# Mutating a nanobody against a Bacteroidota GIY-YIG protein

The target is a GIY-YIG domain-containing protein from Bacteroidota, possibly just one domain of it: MFDELEKYKENGHFFFQKGDNLKNVSKNVPDKPGVYYFLRLRKGKIDLVYIGKSGTMMQNGLFRNQLLKNRLNNKQGGMKRQFFLDLKLADEEIDAVDIYWFVTHNEQHHDLPAFVEGILLQRYFEMYGELPEWNSGF

The starting binder is a 118-residue nanobody: QVQLQESGGGLVQAGGSLRLSCAGSGRLSPAMKIAWFRQAPGKEREFVSSISNDGSSSVYRDSVKGRFTIARDNAANAVYLQMNSLKPEDTAVYYCAAFDLRTLTNYWGQGTQVTVSS

Backbone model:
């Protein structure tokens, strides 16, 4: 399913829990092009609930827009991601969100974040007939 | 497939301690998300604790913070839950779970019974 991510050796993850400051818990995320996903740890299961990307390649081969660190700390659902996550944890009684990130374009790999995100969303759709619960569209 | 085996459950008096272990098969990747859940009779299964892949950070449900500690030994392919100051309310079957991103599937162990007598 997400075997495509196994090749990206520059990766990590961090937890977000009630009372956390998102900027602080994400401080070690590199500001590089890549993809990320959220796991929801709640009650009786662990779910993949969101897939995203950071980094848009321009015609000249350079990236514009926010990269992983800055994108993770920007917006989701029309609001600051800190606030979006605070609301989701409260409304859904979530114990924690586990946020995984992968650099897809560096010295070892030259994969465009949008392409990798598209593969992940396509595989999810093939499995479930829908996008992850927190994705609004593709 | 991923196979998980819990051990370390038992009967203990209130205020006592137990250490649970979760061992994975040779196919359990160190990158898999590992968590402890528990289920008391007549109740829904609930999250207890999880640990980062490198063992450097952890999260707990509020009711066990300060009493339970999760640890990970990637060389041994194992995760541990140290449970101190146990209360009768902690009585449950404790399950180790691994989330496999390749299949989007939770794999569960058989569970280990923890019984805390007053």
């Amino acid at each position: 399913m997400f075997d495509e991510l196994e090749k990206y050796k520059e990766n990590g993850h961090f937890f977000f829990q009630k009372g956390d400051n998102l900027k602080n818990v994400s401080k070690n995320v590199p500001d590089k092009p890549g993809v990320y996903y959220f796991l929801r740890l709640r009650k009786g299961k662990i779910d993949l609930v969101y897939i995203g990307k950071s980094g848009t390649m321009m015609q000249n081969g350079l990236f514009r827009n926010q990269l992983l660190k800055n994108r993770l700390n920007n917006k989701q659902g029309g609001m600051k991601r800190q606030f979006f996550l605070d609301l989701k944890l409260a409304d859904e009684e979530i114990d924690a969100v586990d946020i995984y990130w992968f650099v897809t374009h560096n010295e070892q790999h030259h994969d465009l974040p949008a392409f990798v995100e598209g593969i992940l969303l396509q595989r999810y759709f093939e499995m479930y007939g829908e996008l992850p619960e927190w994705n609004s569209g593709f | 497939q991923v196979q998980l085996q819990e051990s370390g459950g038992g009967l203990v008096q209130a205020g006592g301690s137990l250490r649970l272990s979760c061992a994975g098969s040779g196919r359990l990747s160190p990158a898999m998300k590992i968590a402890w859940f528990r289920q008391a009779p007549g109740k829904e299964r609930e999250f207890v604790s999880s640990i980062s892949n490198d063992g450097s950070s952890s999260v707990y449900r509020d009711s066990v913070k300060g009493r339970f500690t999760i640890a990970r030994d990637n060389a041994a392919n194992a995760v541990y839950l140290q449970m101190n100051s146990l209360k009768p309310e902690d009585t449950a079957v404790y399950y180790c779970a691994a989330f496999d991103l390749r299949t989007l599937t939770n794999y569960w162990g058989q569970g280990t019974q923890v019984t805390v007598s007053s």

The site centers on target strand residues, including hydrophobic F15, L39, L41 and I46 and acidic D47 and D98. Around them lie the K43–G44 loop, the N-terminus and a helix carrying Y124, M127 and Y128. The nanobody meets this surface with its three CDRs and with framework residues such as F37, R45 and F47. Numbering runs sequentially along each chain, without an antibody scheme.

Every structure here is a prediction, and every statement about binding is inferred from those structures with no measurement behind it. Each mutant is built on, and compared with, the best design so far, called the incumbent. Mutations always refer to binder residues.

## I34L

I34L gives stronger predicted binding and becomes the incumbent. Neither side chain at this CDR1 position makes lasting contact with the target, so the contacts do not explain the gain. Leucine may fit better inside the nanobody and thereby position the neighboring loop.

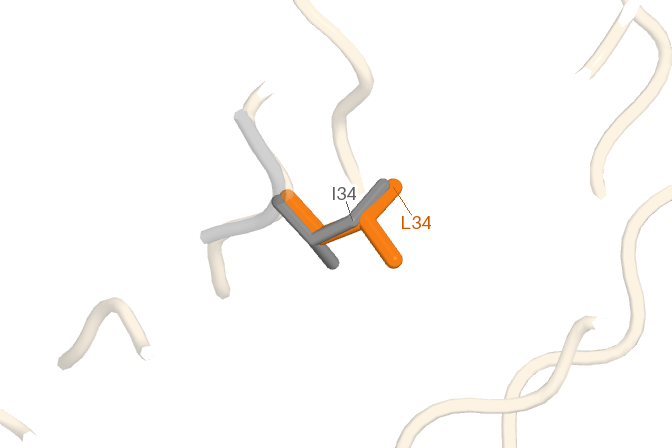
I34L, with no target residue near enough to draw; in the close-ups, old side chains are gray, new ones orange and target residues blue. Only one of the repeated predictions is pictured each time, with dashes for its possible hydrogen bonds; the text goes by what most predictions agree on, which may be fewer bonds.

## A31I

A31I leaves predicted binding about the same and is not kept. Alanine in CDR1 is out of reach of the target, while isoleucine just grazes target E6 and Y100. Binder N53 also loses a hydrogen bond to Y100.

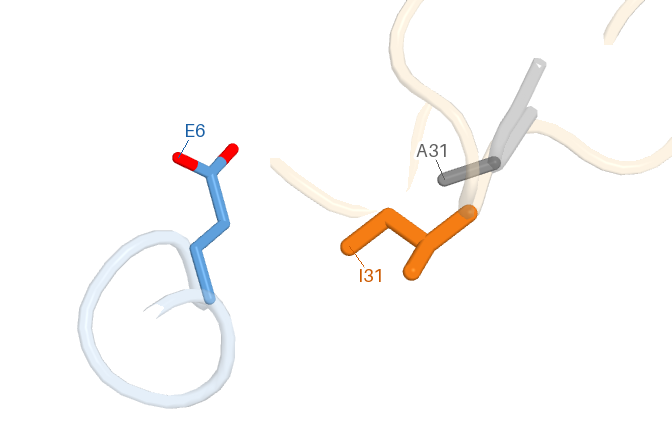
A31I beside target E6.

## L104P

L104P is a poorer predicted binder, so leucine stays. In CDR3 it nestles among target L48, Y124, M127 and Y128, and its backbone hydrogen-bonds to Y128. Proline touches M1, M127 and Y128 but gives up L48, Y124 and the hydrogen bond. Its short ring and missing backbone NH plausibly account for those losses.

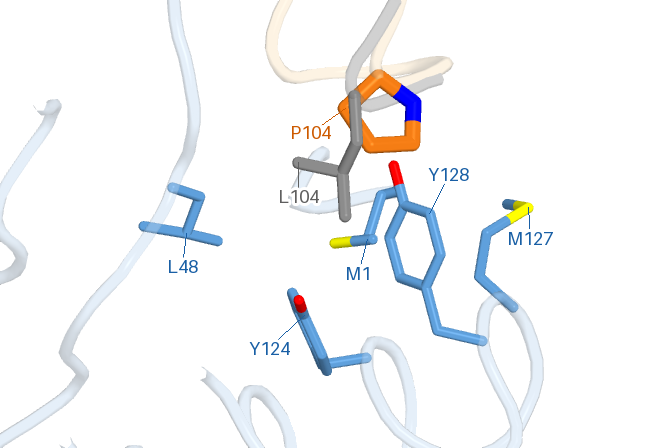
L104P with target M1, L48, Y124, M127 and Y128.

## K33L

K33L makes no appreciable difference to the prediction, and lysine remains. This CDR1 lysine lies along target L39, I46 and Y100 and forms a salt bridge with D98. Leucine trades the bridge and the Y100 contact for F15 and L41. The extra hydrophobic contact may offset the lost charge pair.

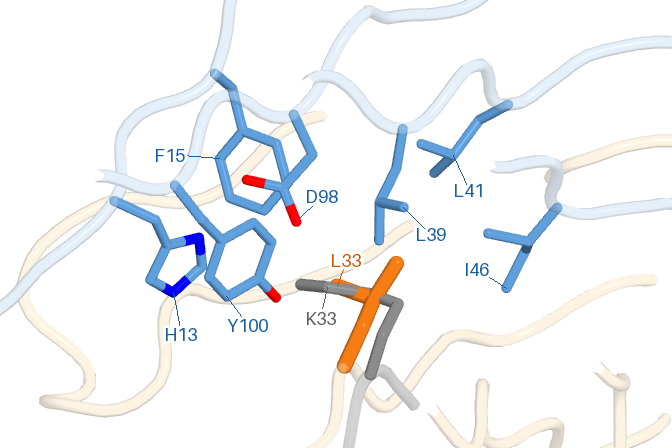
K33L among target F15, L39, L41, I46, D98 and Y100.

## S50L

S50L is strongly disfavored by the calculation and is dropped. The small CDR2 serine sits against target F15. Leucine loses that contact and only skims H13, I46, D98 and Y100, while binder K33 loses its salt bridge to D98. The likely problem is too little room, forcing the binder to shift.

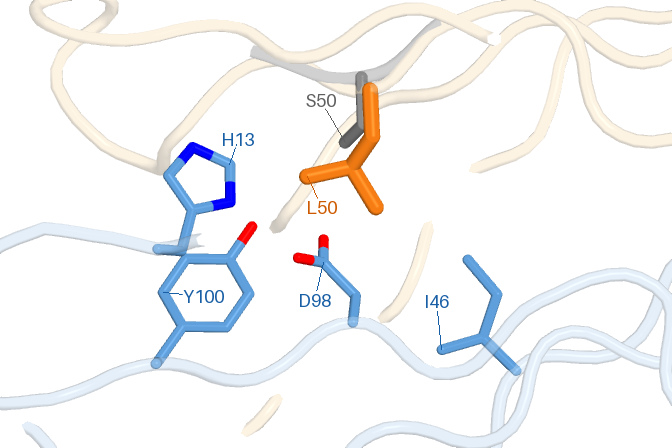
S50L near target H13, I46, D98 and Y100, with the old binder laid onto the new pose.

## I51Y+F99M+R102I

With I51Y+F99M+R102I, predicted binding is much weaker, and none of the three is kept. Position 51 in CDR2 stays marginal to the interface. In CDR3, methionine retains phenylalanine's contacts with target L39, I46 and D47. The clearest change is at 102, where arginine touches target D3 and makes a backbone hydrogen bond with M1, while isoleucine only brushes the area. That makes R102I a suspect, though this mutant cannot isolate it.

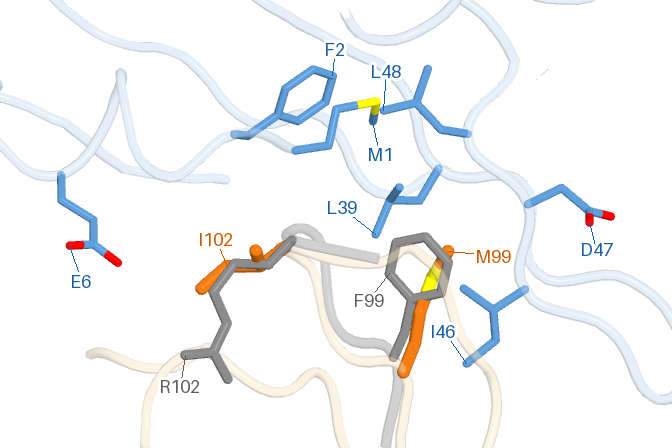
R102I and F99M with target M1, F2, E6, L39, I46 and D47.

## K33E+I51E+L104F

K33E+I51E+L104F is a far poorer predicted binder and is discarded. Glutamate at 33 hydrogen-bonds to target Y100 but puts a negative charge beside D98, where lysine had a salt bridge. E51 remains peripheral, and F104 keeps leucine's contacts while adding target F2. Binder R45 also loses its hydrogen bonds to target G44. Charge repulsion is a plausible cause, but the mutations are not tested separately.

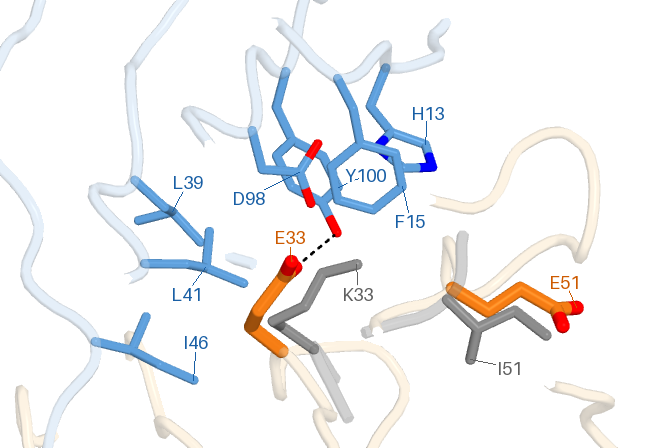
K33E and I51E with target F15, L39, I46, D98 and Y100.

## N106K

N106K sharply weakens predicted binding, so asparagine stays. This CDR3 residue rests against target I46 and hydrogen-bonds to its backbone. Lysine keeps the hydrogen bond and gains a salt bridge with D47, but no longer packs against I46. Binder K33 also loses contact with target L39, I46 and Y100. The longer side chain may disturb the fit by more than a salt bridge can repay.

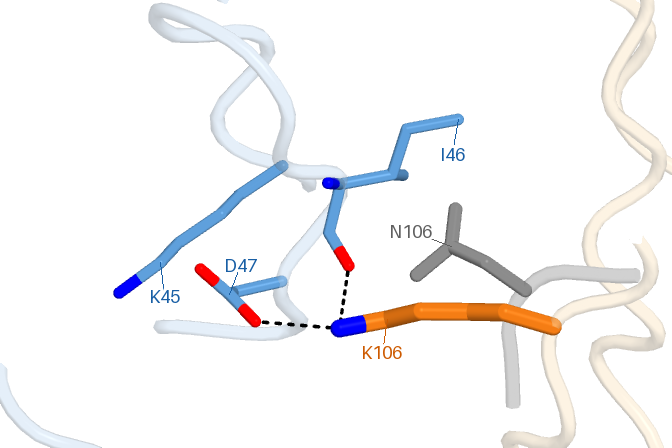
N106K beside target K45, I46 and D47.

## L101H

L101H is favored by the calculation and becomes the incumbent, with L34 carried along. The CDR3 leucine touches target F2 and Y37. Histidine instead lies against Y37, L39 and Y100 and hydrogen-bonds to Y37, and binder R102 gains a salt bridge with target E6. A polar ring seems well suited to this tyrosine-lined patch, even though binder K33 loses some packing.

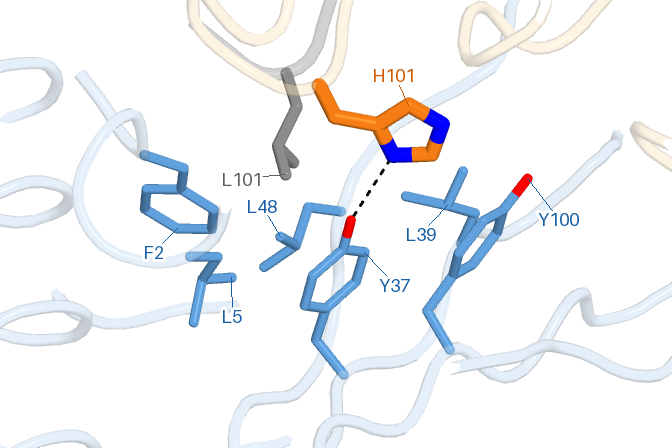
L101H with target F2, Y37, L39 and Y100.

## A31I with H101 present

A31I on the new incumbent is again neutral in the prediction and is not kept. This time neither alanine nor isoleucine holds any contact with the target.

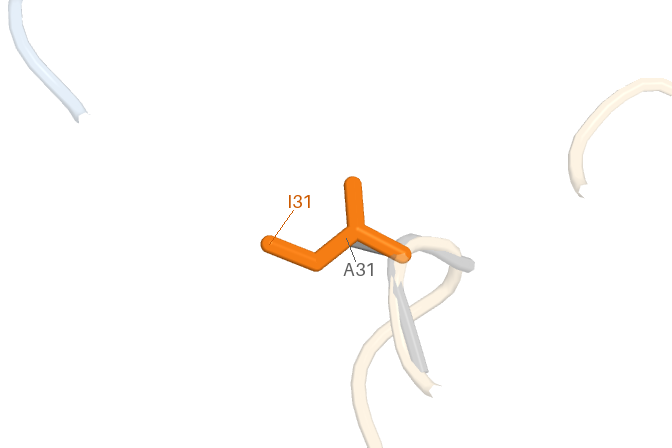
A31I, with no target residue within drawing range.

## S50I

Predicted binding is much weaker with S50I, which is rejected. Isoleucine keeps serine's contact with target F15 and adds L41, but framework F37 comes away from target K43, K45 and I46. As with leucine, a bulkier residue here appears to displace contacts elsewhere.

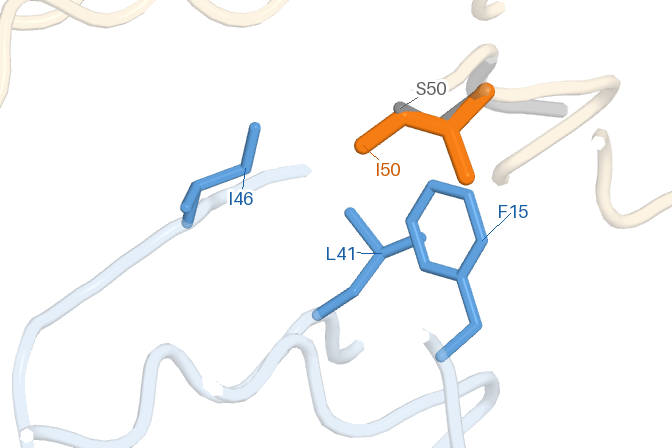
S50I with target F15, L41 and I46.

## N106R

The calculation strongly disfavors N106R, and the incumbent stands. Like lysine, arginine keeps the hydrogen bond to the target I46 backbone and adds a salt bridge with D47. Meanwhile, binder F37 loses target K45, and binder R45 loses a hydrogen bond to G44. Both results suggest that a long cation is hard to accommodate here, despite the nearby acid.

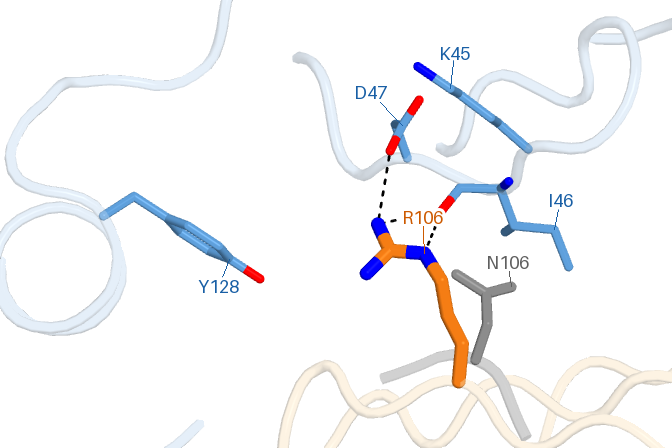
N106R with target K45, I46, D47 and Y128.

## F99H

F99H yields a far poorer predicted binder and is dropped. Both rings touch target L39 and I46, but histidine is more polar and probably suits these aliphatic side chains less well. Binder H101 also loses its hydrogen bond to target Y37 and its contact with Y100, so the effect may spread along CDR3.

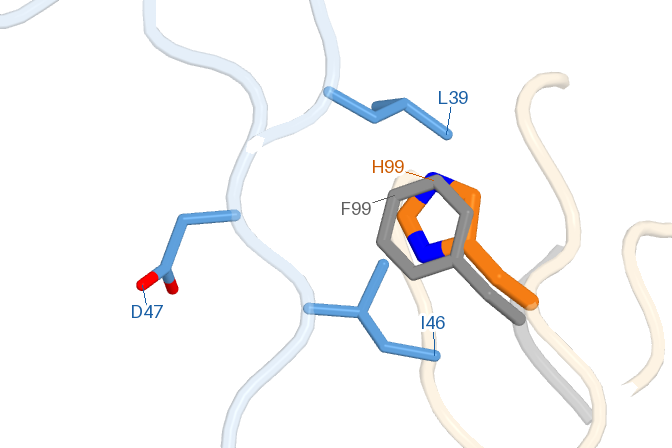
F99H against target L39, I46 and D47.

## T105Q

T105Q has little effect on predicted binding and is left out. The CDR3 threonine does not engage the target, and the longer glutamine reaches only the fringe of target M127 and Y128.

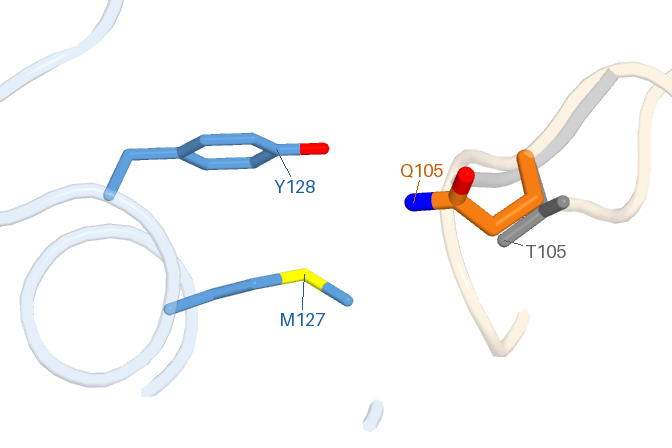
T105Q near target M127 and Y128.

## A31I+M32Y+V59A

A31I+M32Y+V59A is a better predicted binder, and all three mutations join L34 and H101 in the incumbent. I31 now meets target F2, while position 32 stays off the target. In CDR2, alanine at 59 keeps valine's contacts with target F15 and Q17 but loses A96. Binder K33 gains packing with I46 and D98, and R102 loses its bridge to E6. A31I alone was neutral, so the gain presumably involves the other mutations or the combination, but none can be credited individually.

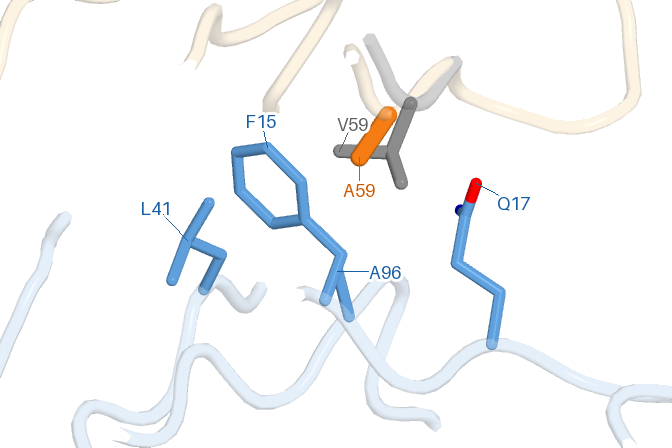
V59A with target F15, Q17, L41 and A96.

## A59Y

A59Y makes predicted binding much weaker, so alanine stays. Tyrosine touches the same target residues, F15 and Q17, and binder R61 gains a salt bridge with D95. However, binder F37 loses contact with target K43, and F47 loses its backbone hydrogen bond to that residue. The large ring may lever the framework away from the target loop.

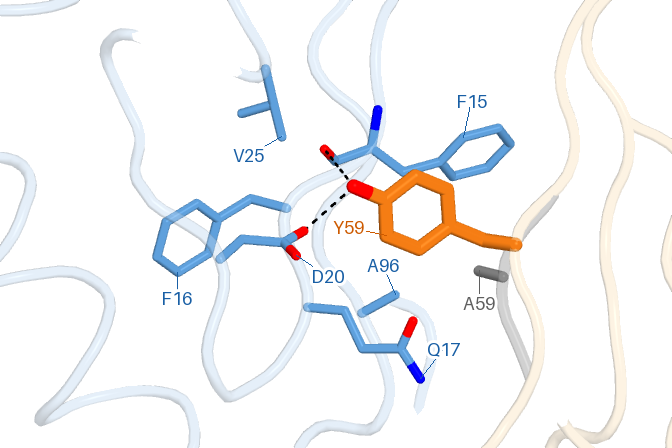
A59Y among target F15, F16, Q17, D20, V25 and A96.

## S52T

Predicted binding is essentially unchanged by S52T, which is not adopted. Threonine's added methyl turns this CDR2 position's light contact with target H13 and F15 into closer packing, without evident benefit.

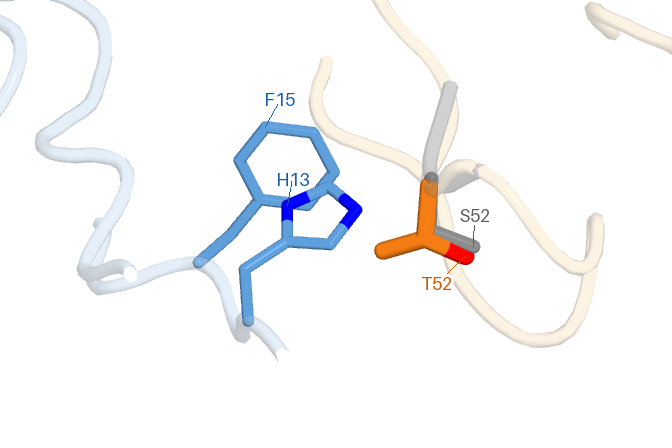
S52T beside target H13 and F15.

## T103S

T103S comes out level with the incumbent in the calculation, and threonine is retained. Either CDR3 side chain only grazes target M127 and Y128. Binder H101 gains a backbone hydrogen bond with target M1, which does not shift the outcome.

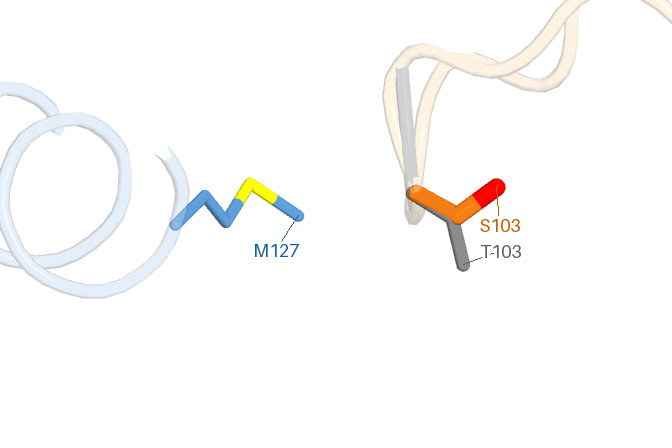
T103S near target M127.

## The resulting design

The best design overall carries A31I+M32Y+I34L+V59A+L101H. It is a far better predicted binder than the start, and its interface is modelled with confidence.

Its sequence is: QVQLQESGGGLVQAGGSLRLSCAGSGRLSPIYKLAWFRQAPGKEREFVSSISNDGSSSAYRDSVKGRFTIARDNAANAVYLQMNSLKPEDTAVYYCAAFDHRTLTNYWGQGTQVTVSS

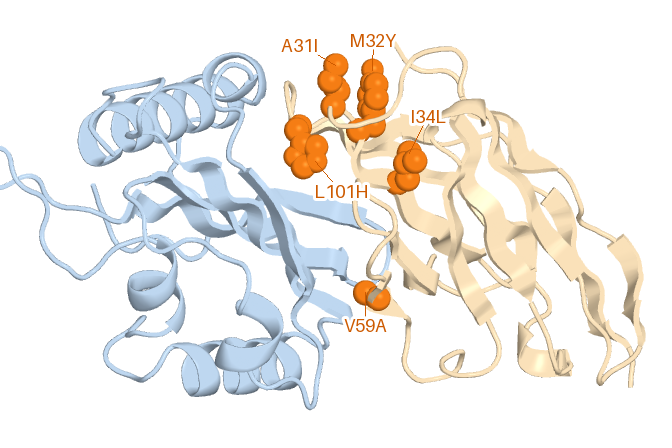
The whole final complex, with the target pale blue, the binder pale orange and side chains that differ from the start as orange spheres.

## What this target wants from a binder

The predictions favor hydrophobic CDR3 residues on the target's hydrophobic patches: F99 over L39 and I46, and L104 among L48, Y124, M127 and Y128. At binder position 101, they prefer histidine, a ring that can hydrogen-bond to target Y37. Compact, neutral N106 suits the I46 backbone.

Binder K33 pairs with target D98, although leucine does about as well where tested. Binder R102 lies along the target's N-terminus, and framework F37, R45 and F47 hold the region around the K43–G44 loop. Neither feature is tested in isolation, but several strongly disfavored mutants lose part of that framework grip.

Near target F15, the calculation favors small residues at binder positions 50 and 59, while the modest swaps at 52, 103 and 105 matter little. Leucine at 34 is favored without touching the target.

The changes to avoid, by these predictions, are bulk at 50 or 59, histidine at 99, proline at 104, lysine or arginine at 106, and probably an acid at 33. A new salt bridge or hydrophobic contact is worth judging by what it displaces elsewhere in the interface.